Q: The target is a DUF6894 family protein from an unclassified Bosea, possibly just one domain of it.

Target sequence: MARFFIDSSDGETPFLDEEGLDLPDPEAARRAALAGLPDMAADRIPNGDRREFVVRVRDHDGRSLYCATMVLTGGWCTDGQDPAEHVFSPRPR

Starting minibinder: SMSEEEKERKVEELVEELKRILKRIRKRRLEGDADGAEEEIEKLAEVIAEVEALGDLSKEARGALFHFKVMLFIKTLILKEMRQ

Modelled complex:
Amino acid sequence: MARFFIDSSDGETPFLDEEGLDLPDPEAARRAALAGLPDMAADRIPNGDRREFVVRVRDHDGRSLYCATMVLTGGWCTDGQDPAEHVFSPRPR
Amino acid sequence: SMSEEEKERKVEELVEELKRILKRIRKRRLEGDADGAEEEIEKLAEVIAEVEALGDLSKEARGALFHFKVMLFIKTLILKEMRQ
């Protein structure tokens, strides 16, 4: 067991974890941080074109051990323009 | 009805309460008290909802709220592991 700190950011304001979590190793801390990134699509995510959610694992010495960023981008498709077409079209060979 | 100054003070009070709840969750887990930890996790969720209900939160309050929602999710998963 060691104490790890999971910092977070909603893309505007970071929050430094002061309490921490008692977890067996850094991999457990990584898994906890990733599991803590909720599906924010249903929450009050602004109707903006981009949002970044960040979690960061620190050890008790303040060293950053792992960082994950989840990026949500969206936009209305305009006449004849589909920003997602490269994802849903067959890839050229 | 609530002034911006009153709302800001209330948010600060609720954030401090959220920090205290996280400390109690940690204490209950270290004691092996899964039922006590669950009670505190439920209170964490209730106070988070109270902050959300204030509406029109500052950037700082939104950042804090996001953090505590992340912690709520993590603590809930850890409690499930504790009971196995």

A: All structures and outcomes here are computed predictions, not measurements.

Q: The first step changes the binder's K to E at position 23 and V to A at 70. K23 rests on target E19, and V70 on target G36. Does this weaken predicted binding?

A: Yes, it does. E23 forms a salt bridge with target R3, and A70 still meets G36. The smaller alanine may fill that space poorly, though either change could be responsible. The start remains the reference.

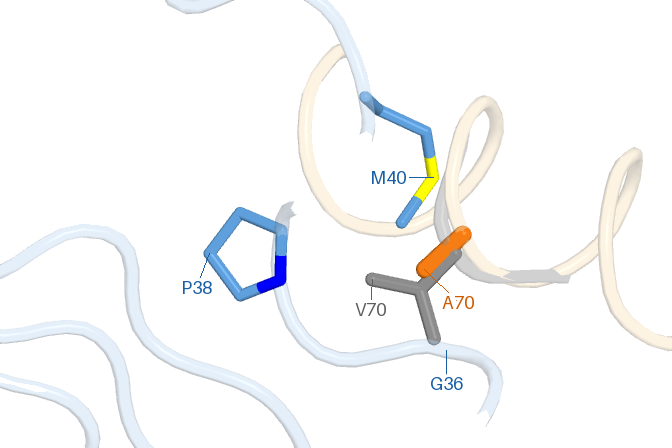
V to A at position 70 near target G36, P38 and M40, with the old side chain gray, the new one orange and target residues blue. Each close-up shows one of several predicted models, with close polar atoms joined by dashes; the text follows the consensus of the predictions, so the two can differ.

Q: Next come R to A at 29, F to I at 73 and L to F at 77. R29 hydrogen-bonds to target D22's backbone, F73 grazes target A35 and G36, and L77 grazes A35. Will the modelled binder engage more strongly?

A: No, about as strongly, so the reference stays. I73 settles against target G36 and F77 brushes target R31. A29 loses the hydrogen bond, which therefore seems dispensable.

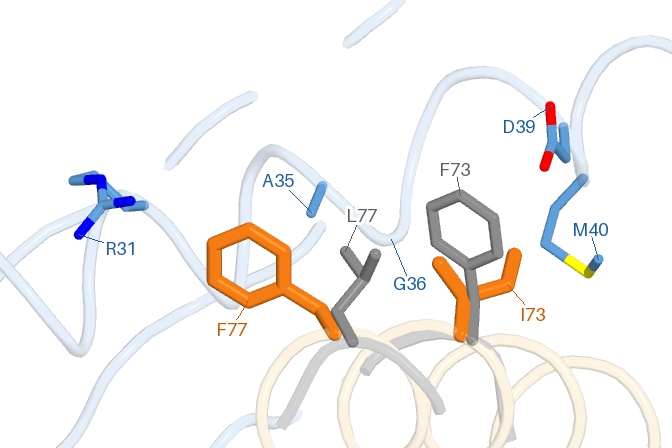
F to I at 73 and L to F at 77, near target R31, A35 and G36.

Q: Take R to H at 29, E to A at 60 and F to V at 66. R29 bonds to target D22, E60 skims target T13, and F66 nestles among target S8, S9, D10, P38, M40 and F53. Is predicted binding up, down or flat?

A: Down, with no reliable pose, and the changes are dropped. Valine probably cannot fill the broad site that the ring occupies.

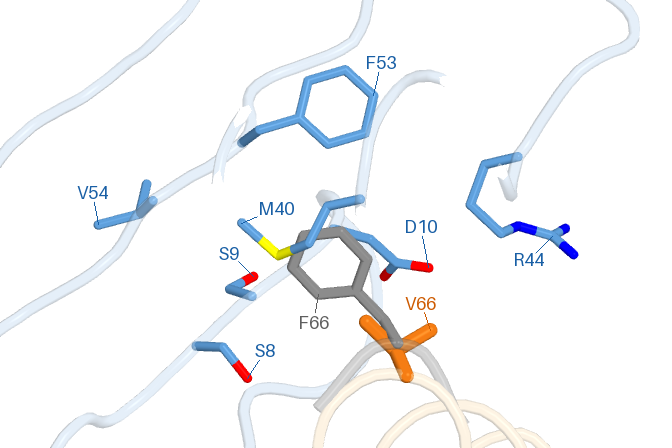
F to V at 66, near target S8, M40 and F53.

Q: What about R to W at 26, R to N at 29 and H to S at 67? R26 lies against target R3 and E19 and pairs with D22, which R29 also binds. H67 hydrogen-bonds to target S8 and touches F15 and D17. Does modelled binding weaken?

A: Yes, greatly, and the reference stands. The binder's placement is uncertain. Removing several polar anchors at once may explain the loss.

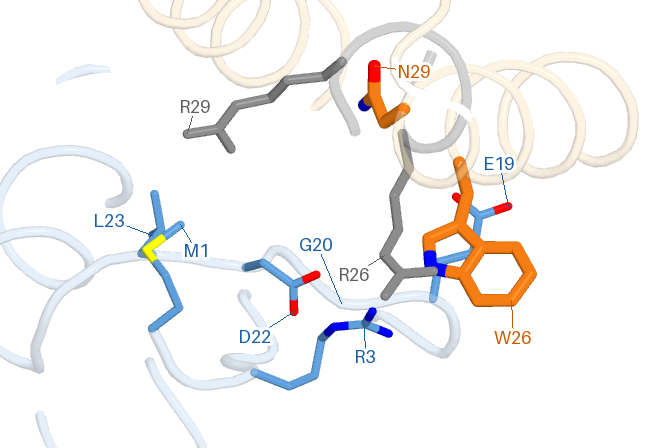
R to W at 26 and R to N at 29, near target R3, E19 and D22.

Q: Now L to A at 22, which grazes target E19, and F to D at 66, the ring beside target M40 and F53. Is stronger engagement expected?

A: No, far weaker, with no dependable pose, so neither is kept. A carboxylate likely suits this partly greasy site badly, especially near target D10.

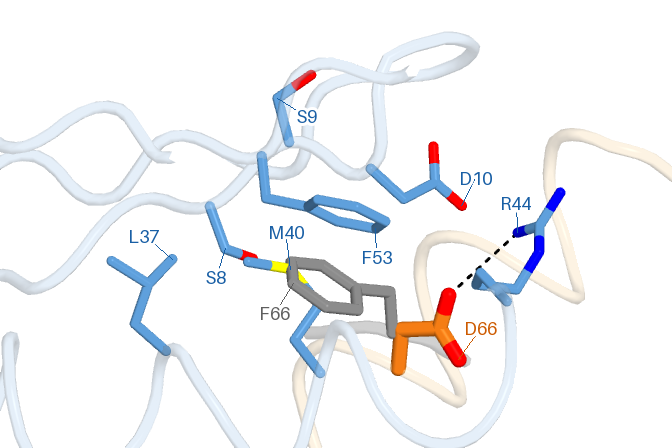
F to D at 66, near target D10, M40 and F53.

Q: Try F to E at 66 and H to F at 67, replacing that same ring and the histidine bonded to target S8. Which way does predicted binding go?

A: Sharply down, and the reference holds. The pose is unresolved, but glutamate probably shares aspartate's problem, and phenylalanine cannot make histidine's hydrogen bond.

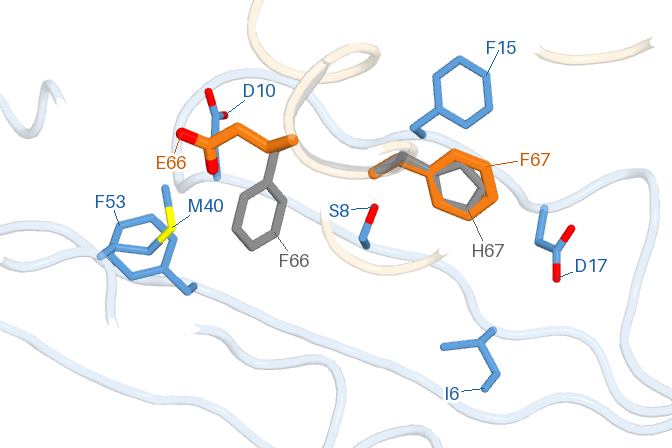
F to E at 66 and H to F at 67, overlaid on the reference pose near target S8, F15 and M40.

Q: Next are V to L at 70, which sits on target G36, and L to F at 72, which has no lasting target contact. Does predicted binding suffer?

A: No, it strengthens greatly, and this becomes the reference. L70 reaches target M40 as well as G36, while F72 stays out of contact. Binder F73 gains target D39 and M40, though binder F66 and I74 shed some packing. Leucine's longer reach is the likely cause, but it is not tested alone.

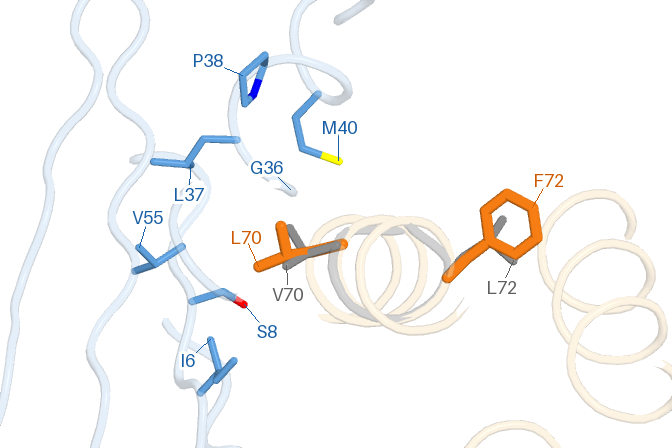
V to L at 70 and L to F at 72, with target G36, M40 and V55.

Q: Then L to A at 22, A to G at 49 and K to N at 75. L22 now rests on target E19, A49 has no steady partner, and K75 lies on target L21. Will the modelled binder hold more strongly?

A: Yes, more strongly, and all three enter the reference. A22 and N75 only brush their partners, and G49 has none. However, binder R26 gains a salt bridge to target E19, and binder I78 meets target L21 and L23. Shorter side chains may let these neighbours settle closer.

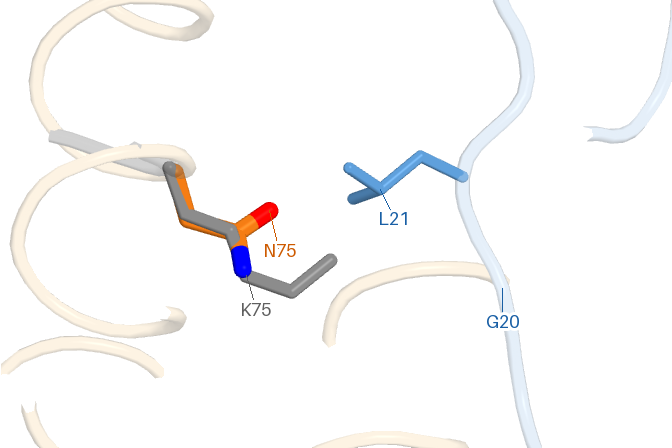
K to N at 75, near target G20 and L21.

Q: Consider L to Y at 30, which leans on target D22, and E to K at 60, which skims target T13. Up, down or flat in the prediction?

A: Flat, leaving the reference unchanged. Y30 loses its contact and K60 still skims T13, while binder K19 pairs with target E18. Both changed positions look peripheral.

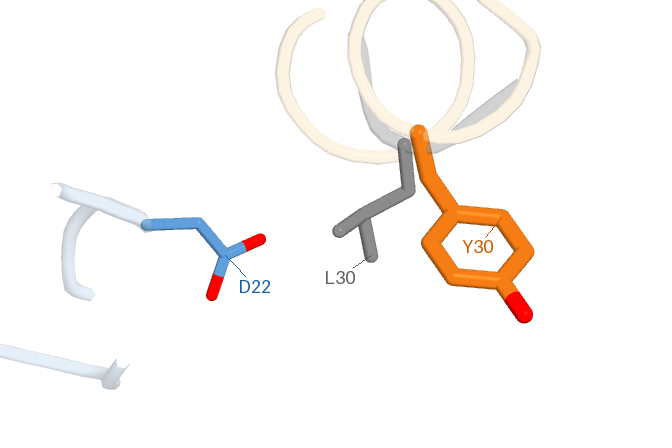
L to Y at 30, near target D22.

Q: How about R to A at 29, now just grazing target L21 and D22, and L to W at 70, seated on target G36 and M40? Is modelled binding weaker?

A: Yes, much weaker, and both are discarded. A29 loses contact. W70 hydrogen-bonds to target A33's backbone and touches L37, M40 and V55, but binder K59 and H67 lose their hydrogen bonds to target T13 and S8. Since A29 appears tolerated earlier, tryptophan's bulk probably disturbs the fit.

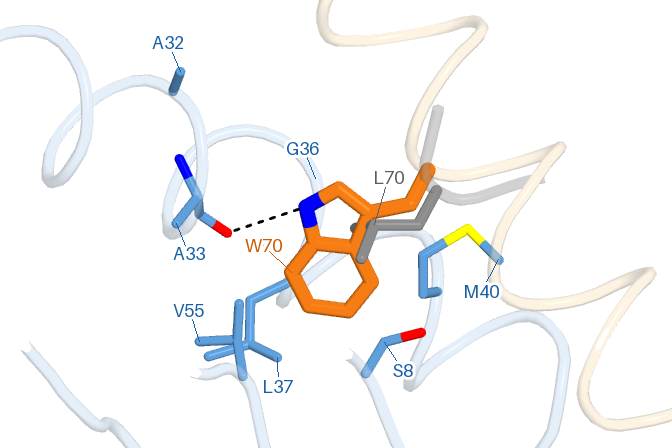
L to W at 70, near target A33, L37, M40 and V55.

Q: Now H to R at 67 and L to R at 70, replacing the partners of target S8 and of target G36 and M40. Does the prediction show stronger engagement?

A: No, far weaker, with no trustworthy pose. Two long, charged side chains are probably hard to bury here. The reference stays.

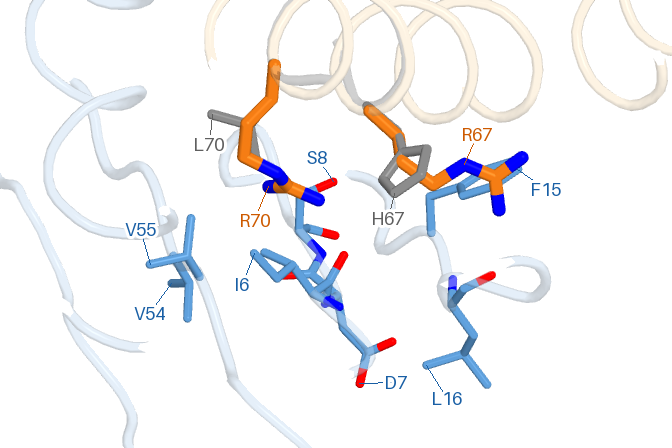
H to R at 67 and L to R at 70, overlaid on the reference pose near target I6, S8 and V55.

Q: Take A to V at 22, which brushes target E19, plus A to S at 64 and F to M at 68, both against target F15. Where does computed binding move?

A: It stays flat, so nothing is carried forward. V22 rests on E19, and S64 and M68 both keep F15, suggesting that this target ring accepts varied partners.

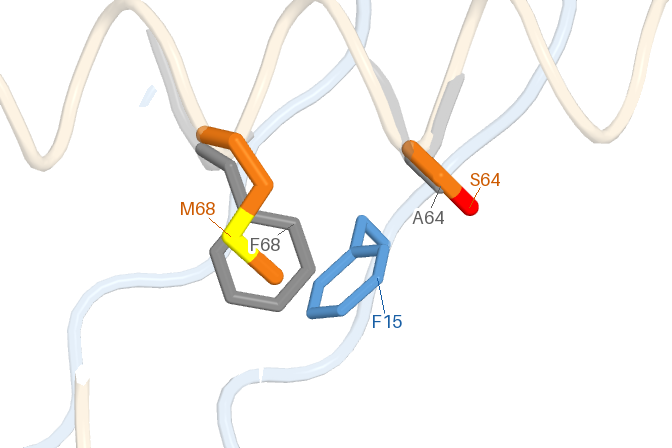
A to S at 64 and F to M at 68, beside target F15.

Q: Next, F to K at 73, which lies on target D39 and M40, and L to Y at 77, which grazes target A35. Do these weaken predicted binding?

A: No, they strengthen it and join the reference. K73 forms a salt bridge with D39, and Y77 covers target A32 and A35. Binder L70 also reaches target V55. Charge pairing and a ring over small alanines may both help.

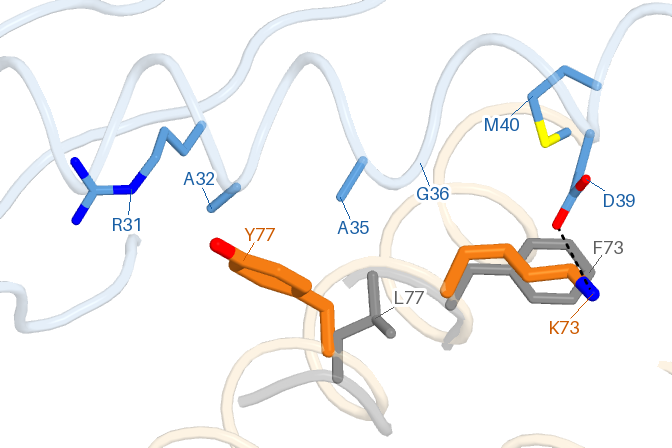
F to K at 73 and L to Y at 77, near target A32, A35 and D39.

Q: Then G to N at 63, K to R at 73 and Y to F at 77. G63 skims target D10, T13 and F15, K73 pairs with target D39, and Y77 covers target A32 and A35. Will modelled engagement be stronger?

A: No, much weaker, so the reference holds. R73 keeps the salt bridge, and F77 keeps both alanines and adds target R31. N63 hydrogen-bonds to target T13's backbone, while binder K59 loses its bond to T13. Crowding at 63 is possible, but the contacts do not explain so large a drop.

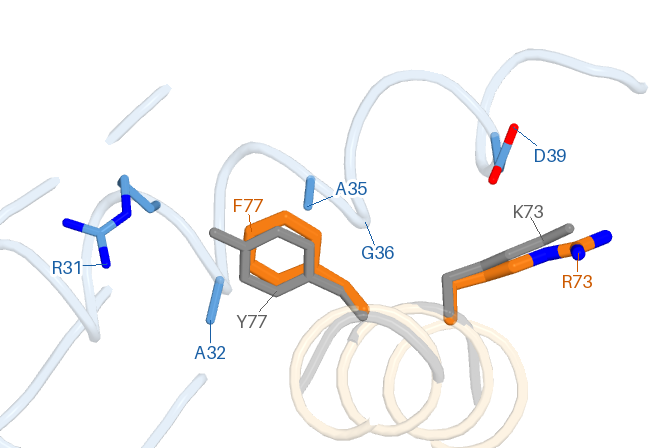
K to R at 73 and Y to F at 77, near target R31, A35 and D39.

Q: What of M to A at 71, which rests on target I6, and I to E at 78, set against target L21, L23 and A32? Up, down or flat, as predicted?

A: Far down, and neither is kept. The binder shifts, leaving A71 and E78 only brushing target L21 and M1 respectively, and binder K23 and R26 lose packing on target E19. Giving up two hydrophobic contacts likely unseats the helix.

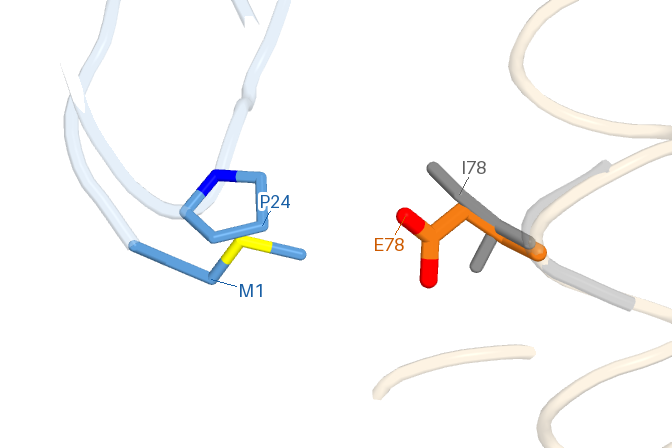
I to E at 78, with the old binder overlaid on the new pose, near target M1 and P24.

Q: Try L to I at 30, on target D22, and L to F at 70, on target G36, M40 and V55. Does expected binding weaken?

A: Yes, greatly, and the reference stays. I30 only grazes D22, while F70 adds target I6, S8, A33 and L37. As with tryptophan, the ring touches more but may be too bulky.

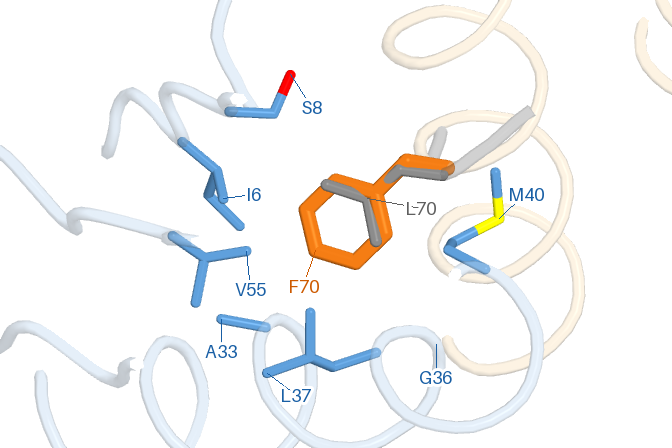
L to F at 70, near target I6, G36, M40 and V55.

Q: Which design is best overall?

A: The one that adds K73 and Y77 to A22, G49, L70, F72 and N75. It has a confidently modelled interface and is predicted to bind far better than the start.

Final sequence: SMSEEEKERKVEELVEELKRIAKRIRKRRLEGDADGAEEEIEKLAEVIGEVEALGDLSKEARGALFHFKLMFKINTYILKEMRQ

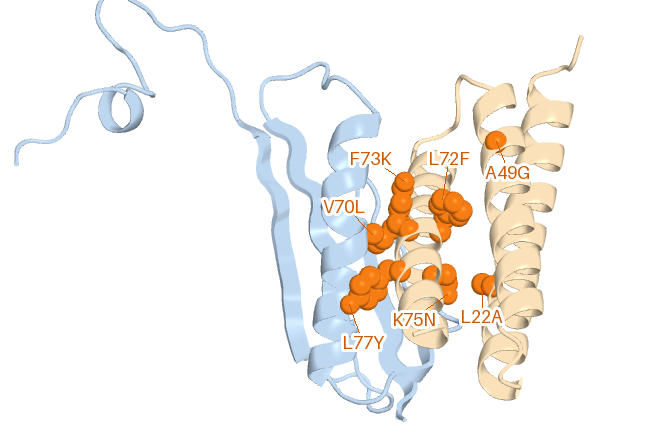
The final complex, with the target pale blue, the binder pale orange and side chains that differ from the start as orange spheres.

Q: What does this target want from a binder?

A: The predictions favor an interface carried by the binder's third helix, although changes always come in groups, so individual roles are inferred. That helix does best with aromatic F66 by target M40 and F53, H67 hydrogen-bonded to target S8, and a medium aliphatic residue, leucine, at 70. Hydrophobic M71, I74 and I78 cover target I6, L21, L23 and A32, while K73 pairs with target D39 and Y77 lies over the target's alanines. On the first helix, positively charged K23 and R26 complement the acidic patch of target E19 and D22.

Binder positions 29, 60, 64 and 68 look more forgiving. The predictions disfavor small or acidic residues at 66, replacing H67, alanine, rings or arginine at 70, and stripping the hydrophobic side chains from 71 and 78.